Charge and packing in a minibinder for cysteine dioxygenase

A protein surface made largely of charged loops is a difficult place to bind. Its side chains are already well served by water, and a partner that covers them must offer suitable replacements while making use of whatever nonpolar surface lies between. The site considered here, on cysteine dioxygenase type I from Actinomycetes, is of this kind, with arginines and aspartates interspersed among a few prolines and aliphatic residues. All structures are computed, and each effect comes from comparing modelled interfaces rather than from measurement.

The target sequence is MTEQLSSPPMVASGVDSPPRPGLAELVARIRPRARRRADPRTIAQQVADVLEETMPSVDLLTAAERAGSPDGYTRHTLHTEATFSVSAVVWRPGQVTDIHDHLVWCSFVVLQGTETETLYDIDGDRLVEIGERRRPAGSVTGVAPPDDIHRVRNTGDTTAITLHVYGADLSSGTSVRRTYELKDDR

The starting binder, of 67 residues, is QPNSDIDREAYAAGRAAAEEYKAKYGDDPDFIQDFLLEKGITDGDAIWYFLLFRRRFAREERARRAQ

Modelled complex:
Amino acid sequence: MTEQLSSPPMVASGVDSPPRPGLAELVARIRPRARRRADPRTIAQQVADVLEETMPSVDLLTAAERAGSPDGYTRHTLHTEATFSVSAVVWRPGQVTDIHDHLVWCSFVVLQGTETETLYDIDGDRLVEIGERRRPAGSVTGVAPPDDIHRVRNTGDTTAITLHVYGADLSSGTSVRRTYELKDDR
Amino acid sequence: QPNSDIDREAYAAGRAAAEEYKAKYGDDPDFIQDFLLEKGITDGDAIWYFLLFRRRFAREERARRAQ
């Protein structure tokens, strides 16, 4: 199992890292929430509230990073620590994830553009669509297992940028637990 | 669900853990992390099924009490 698109890591060892304006303050605000011993759904919502209150700037990314890639959406890991990681994702029009779920809770905010999120649940051994939500810039959301099966697509006509907080140290891995394919009459 | 072989082991482990959790704590979500740590459950699929079955059991109990 794999296959969120992976970008090369943006982690640098020292003085050559790009500056990330506002990141240290954001991380400091997330940390007390991410360390709570509570229901993961509650933590995800509280971290989403922090994202909404802070509303980070796209200036967390360089201009080159914000441009994205014609080959698929790109992911830029900005921060990792024991209880959470912060990544940005850049989506040119039409770029889409697999349908997937997660190992941990996730909170995200749309910083630029629009994303469409399709939500799924499991009915027996079948995957069923249970909703679809348009998320314009400024929108926040939190998800946690097992209510976290989704697909995310840039349905706009401009590049979208989202910022994600995952409830684990992702320095050596991915938040994705499983990807799904829609199957019918099989 | 596509991959049933590996999934079946995680499914069984998750269900068994959710049954034990219910017996100890009922539907109270406040002990989930402590329980997983105490039991040494670290496999991501097993944890996912644990959470799924915990949700399912809570819904079933609520439905039964509403009779």

In the starting model, the binder's third helix lays Trp48, Leu51 and Leu52 against the target loop bearing Pro145 and Pro146, with salt bridges from Asp45 and Arg55 on either side. The second helix and the loop before it meet target residues Arg37 to Asp39. Each trial is compared with the parent, meaning the best design up to that point.

The first trial changes Leu37 to Glu in the binder's second helix, and predicted affinity rises sharply. The leucine has no stable contact with the target, whereas the glutamate forms a salt bridge with target Arg37, which happens to share its number. A carboxylate probably suits this position because it can reach that guanidinium group, already a partner of binder Asp34. The variant becomes the parent.

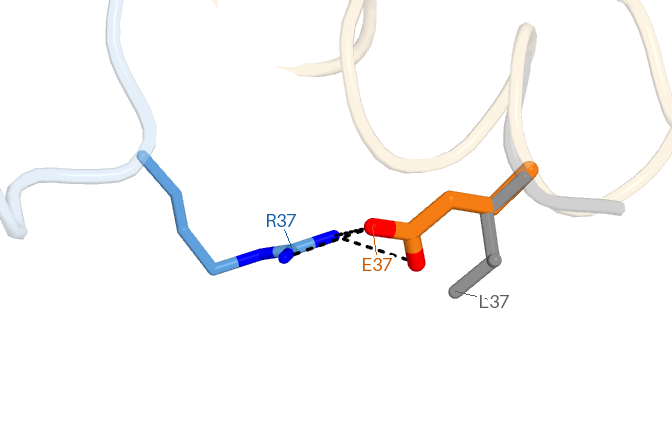
Leu37 to Glu beside target Arg37, with the old side chain in gray, the new one in orange and target residues in blue. In every panel, a dashed line is a polar contact in that particular model; the text follows the consensus of the predictions, so the two can differ.

Changing Asn3 to Thr in the binder's N-terminal loop leaves predicted affinity about where it was. A glancing contact with target Asp125 gives way to an equally faint one with Arg178. Binder Tyr49 gains a hydrogen bond to that arginine without evident benefit, and the parent is retained.

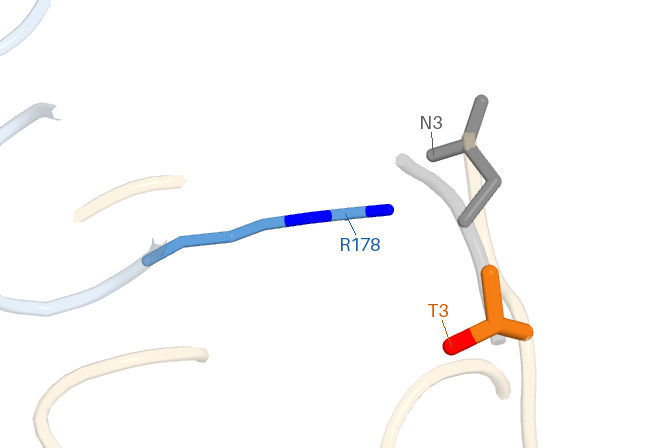
Asn3 to Thr near target Arg178, with the parent superimposed on the new pose.

The next trial combines Gln33 to Trp in the second helix with Arg55 to Glu in the third, and is predicted to weaken binding greatly. The glutamine rests against target Arg37, while the tryptophan also reaches Ala38 and Pro40 and makes backbone hydrogen bonds. Glu55 loses the arginine's salt bridges to target Asp121 and Asp147 and its contact with Pro146, pairing with Arg41 instead, as binder Arg54 picks up target Asp39. Reversing a charge beside two aspartates is a plausible cause, although the trial does not separate the mutations.

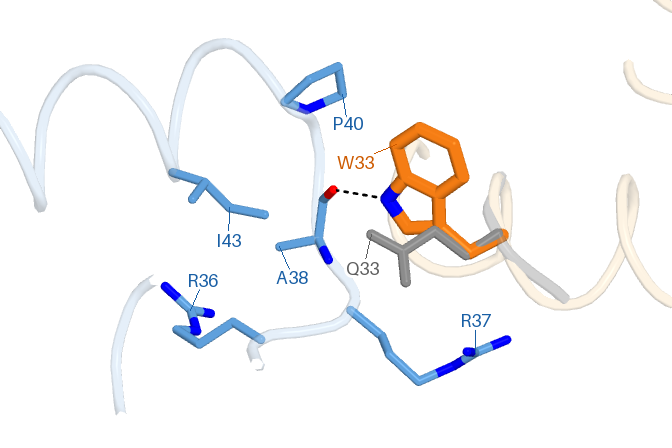
Gln33 to Trp among target Arg36, Arg37, Ala38, Pro40 and Ile43.

With the binder mutation Glu37 to Gln, predicted affinity falls. The amide still hydrogen bonds to target Arg37, but the salt bridge is gone. Since the two side chains are nearly the same size, the comparison suggests that the charge itself matters.

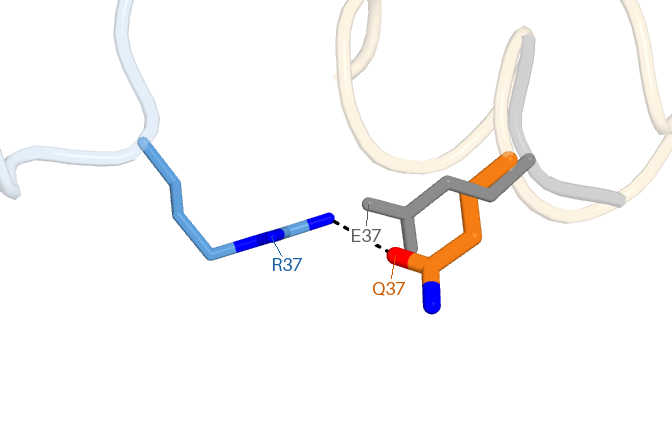
Glu37 to Gln next to target Arg37.

Asp45 to Trp, in the third helix, is predicted to destabilize the complex severely. The parent's aspartate pairs with target Arg177, and the variant cannot be placed on the target with confidence. Its contacts are therefore unknown, but both the lost charge and the bulk of the indole could contribute.

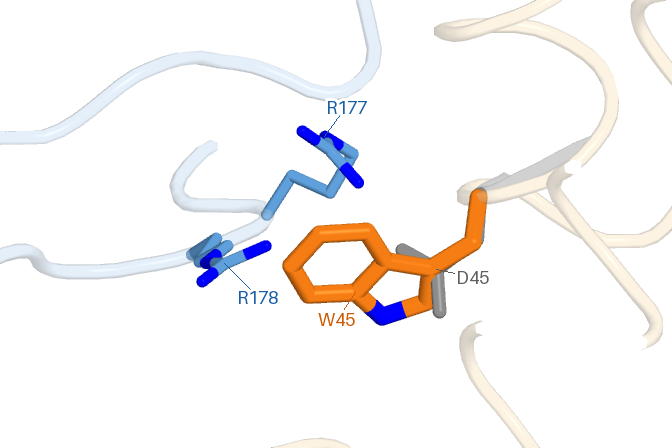
Asp45 to Trp near target Arg177 and Arg178, with the variant overlaid on the parent's pose.

Further along that helix, Leu51 to Ile is expected to reduce affinity by a large margin. The leucine lies against target Pro145 and Pro146, while the isoleucine variant has no reliable binding pose. These residues are isomers, so shape is a likelier explanation than hydrophobicity: branching at the beta carbon may fit the prolines poorly and is less favorable in a helix.

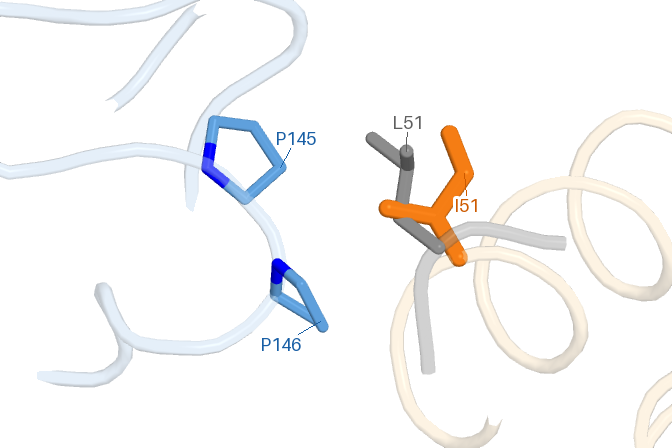
Leu51 to Ile at target Pro145 and Pro146.

In the loop preceding the second helix, Pro29 to Arg is predicted to impair binding. The arginine keeps the proline's contact with target Asp39 and adds a salt bridge to it, but also comes close to target Arg41, and binder Gln33 loses its packing against target Arg37. Repulsion between the arginines, perhaps with a more flexible loop, may outweigh the new ion pair.

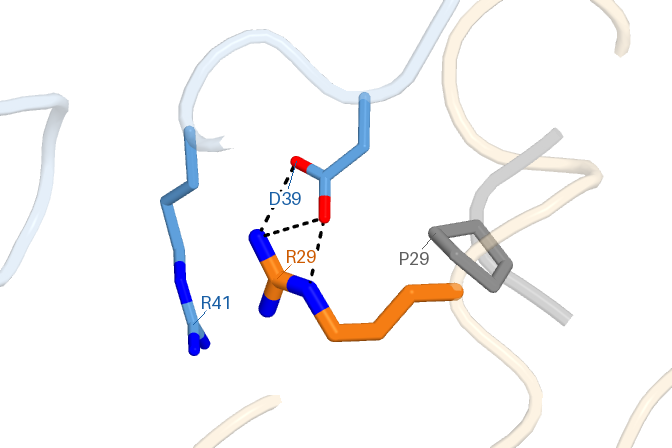
Pro29 to Arg with target Asp39 and Arg41.

Phe31 to Glu in the same loop, made together with Gly44 to Pro in the third helix, has no appreciable effect on predicted binding. Neither residue at position 31 engages the target steadily. The proline settles against target Leu103, where the glycine only grazes Leu103 and Arg177. That added contact brings no net gain in this pairing, and neither mutation is kept.

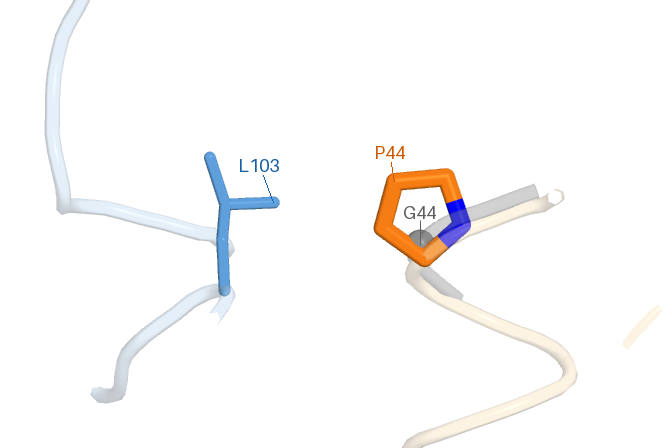
Gly44 to Pro beside target Leu103.

When Trp48 to Asp and Tyr49 to Asn are introduced into the third helix, predicted affinity falls steeply. In the parent, Trp48 contacts target Asp101, Pro145, Pro146, Ile149 and Arg177 and hydrogen bonds to Asp148, while Tyr49 merely brushes Arg178. No dependable pose emerges for the variant. Loss of the tryptophan is the more likely cause, though the paired change cannot establish this.

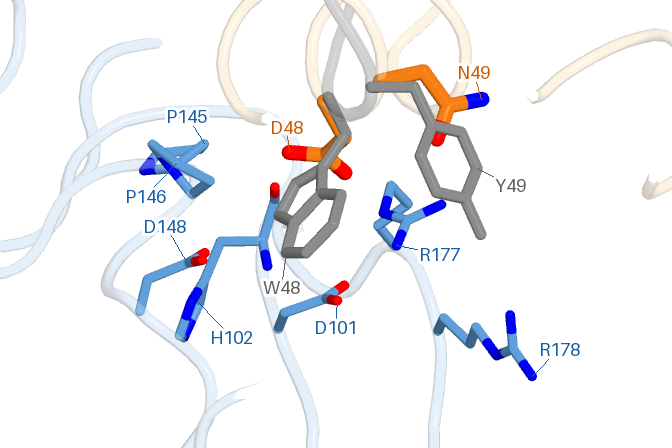
Trp48 to Asp and Tyr49 to Asn, overlaid on the parent's pose near target Asp101, Pro145, Pro146, Asp148, Arg177 and Arg178.

Leu52 to Thr, a turn further on, is predicted to weaken binding markedly. The leucine covers part of target Pro146, and with threonine the binder's placement becomes uncertain. A shorter, more polar side chain presumably covers the ring less well and may also support the helix poorly.

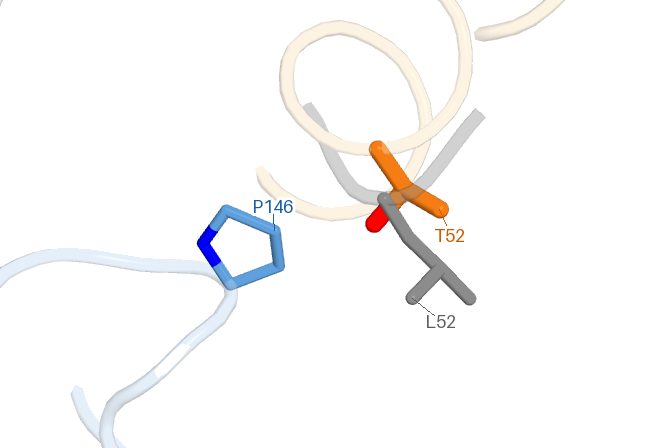
Leu52 to Thr at target Pro146.

The single mutation Trp48 to Gln is expected to reduce affinity drastically. The indole's broad contacts around the target prolines give way to a model with no trustworthy pose. Glutamine can also donate a hydrogen bond, so the missing property is probably the large, flat ring surface.

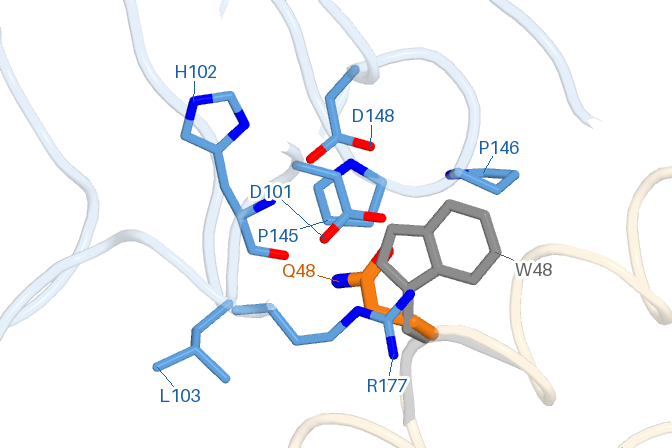
Trp48 to Gln, overlaid on the parent's pose among target residues including Asp101, Pro145, Pro146, Asp148 and Arg177.

Pairing Asn3 to Asp with Gly44 to Pro is predicted to strengthen binding. Asp3 gives up a marginal contact with target Asp125 and finds no steady partner, while Pro44 now packs against both Leu103 and Arg177. Binder Asp30 gains a hydrogen bond to the backbone of target Asp39. Binder Trp48 shifts its hydrogen bond from target Asp148 to Asp101 and loses contact with Pro145 and Ile149. The proline's packing may help, but it gives no net gain alongside Glu31, so the credit belongs to the pair. Both mutations enter the parent.

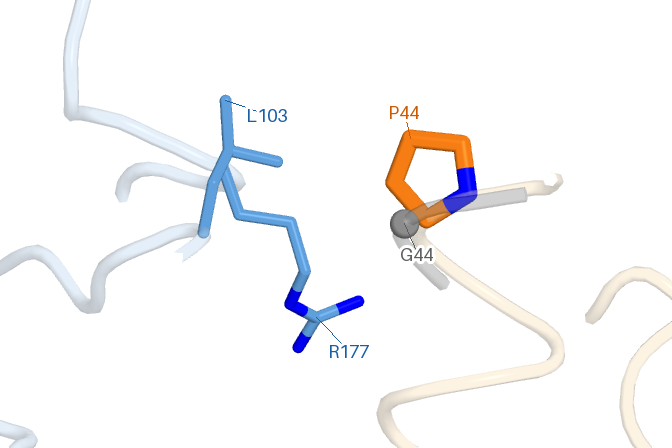
Gly44 to Pro with target Leu103 and Arg177.

In the N-terminal loop, Ser4 to Ile is expected to enhance affinity. The serine has no lasting contact, whereas the isoleucine lies against target Ile122, Asp125, Arg126 and Tyr180 and forms a main-chain hydrogen bond with Asp125. Binder Pro2 and Asp3 also gain contacts there, including another main-chain hydrogen bond from Asp3. The nonpolar side chain appears to anchor a loose segment so that its backbone can pair with the target, and it is carried forward.

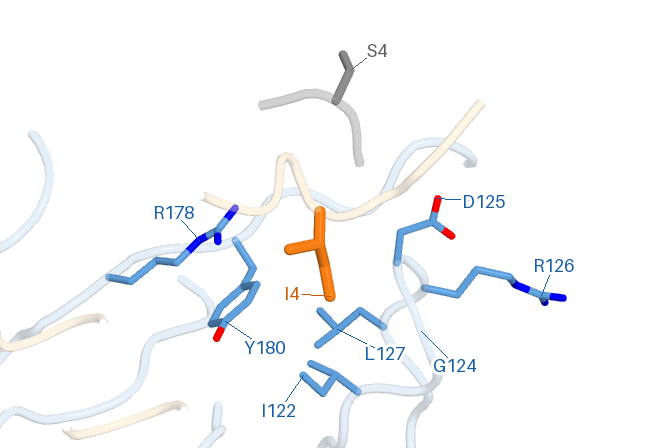
Ser4 to Ile near target Ile122, Asp125, Arg126 and Tyr180, with the previous parent superimposed on the new pose.

Predicted affinity is essentially unchanged by Gln33 to Tyr in the second helix. The tyrosine preserves the contact with target Arg37 and adds Pro40, which binder Ile32 now touches as well. The extra contacts do not explain the neutral result, and the parent keeps its glutamine.

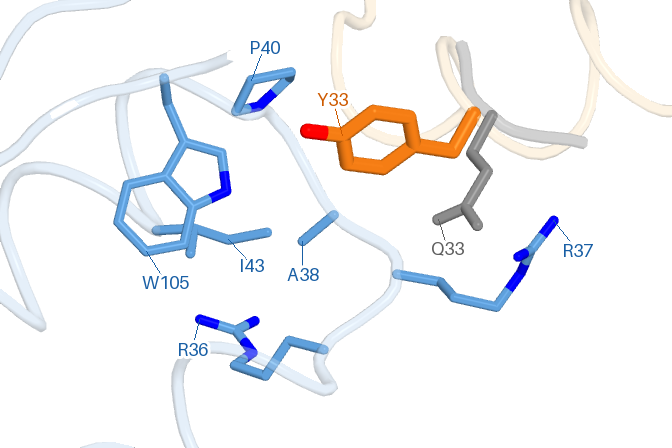
Gln33 to Tyr among target Arg36, Arg37, Ala38, Pro40, Ile43 and Trp105.

Together, the binder mutations Pro2 to Ser and Trp48 to Phe are predicted neither to improve nor to impair binding noticeably. Ser2 keeps the contact with target Asp125 and adds a hydrogen bond, while neighboring Asp3 loses contacts it makes in the parent with target Leu127 and Lys183. Phe48 still meets target Ile122, Pro146 and Arg177, but lacks the tryptophan's wider packing and its hydrogen bonds to Asp101 and Asp148. A smaller aromatic ring may thus suffice, although compensation by the serine cannot be excluded. The parent stands.

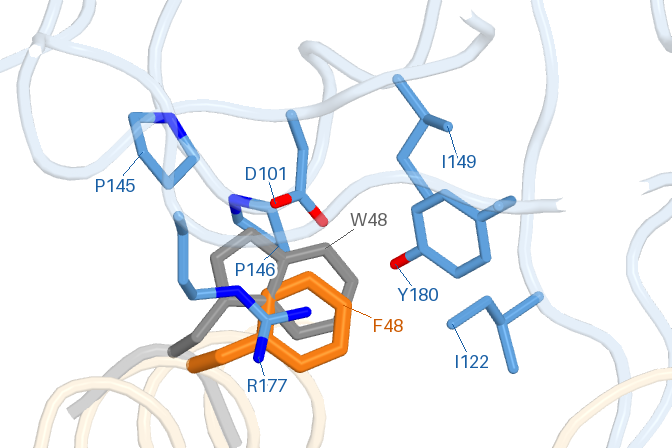
Trp48 to Phe among target Asp101, Ile122, Pro145, Pro146, Ile149, Arg177 and Tyr180.

Arg55 to Tyr, in the third helix, is predicted to destabilize the complex. The tyrosine stays against target Pro146, touches Arg41 and hydrogen bonds to Asp39, but the salt bridges to Asp121 and Asp147 disappear. Binder Trp48 also loses its hydrogen bond to target Asp148, and binder Leu51 its contact with Pro146. Like the earlier variant containing Glu55, this suggests that the two aspartates call for a positive charge.

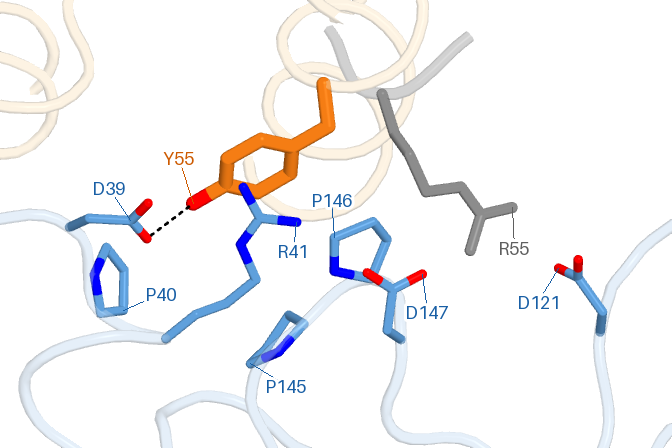
Arg55 to Tyr with target residues including Asp39, Arg41, Asp121, Pro146 and Asp147.

The best design of the series carries Asn3 to Asp, Ser4 to Ile, Leu37 to Glu and Gly44 to Pro. Its interface is modelled with confidence, and it is predicted to bind far more strongly than the starting binder.

Its sequence is QPDIDIDREAYAAGRAAAEEYKAKYGDDPDFIQDFLEEKGITDPDAIWYFLLFRRRFAREERARRAQ

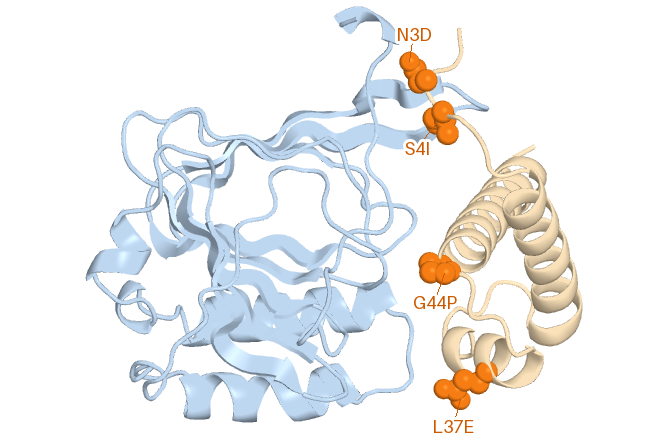
The final complex, with the target in pale blue, the binder in pale orange and the side chains that differ from the start as orange spheres.

For this target, the predictions favor a closely fitted nonpolar center on the binder's third helix, with an aromatic residue at position 48 and leucines at 51 and 52 over target Pro145 and Pro146. Tryptophan makes the broader set of contacts at 48, though phenylalanine is tolerated in the company of Ser2. Around this center they favor complementary charges: binder Asp45 for target Arg177, binder Arg55 for target Asp121 and Asp147, and binder Glu37, alongside Asp34, for target Arg37. Isoleucine at position 4 extends the modelled interface toward target Ile122 and Tyr180, and binder Pro44 is favored in combination with Asp3.

The predictions argue against nonaromatic polar residues at 48, the beta-branched replacements tried at 51 and 52, removal of the charges at 37, 45 and 55, and an arginine at 29 near target Arg41. A larger ring at 33 adds contacts with no evident gain in predicted affinity.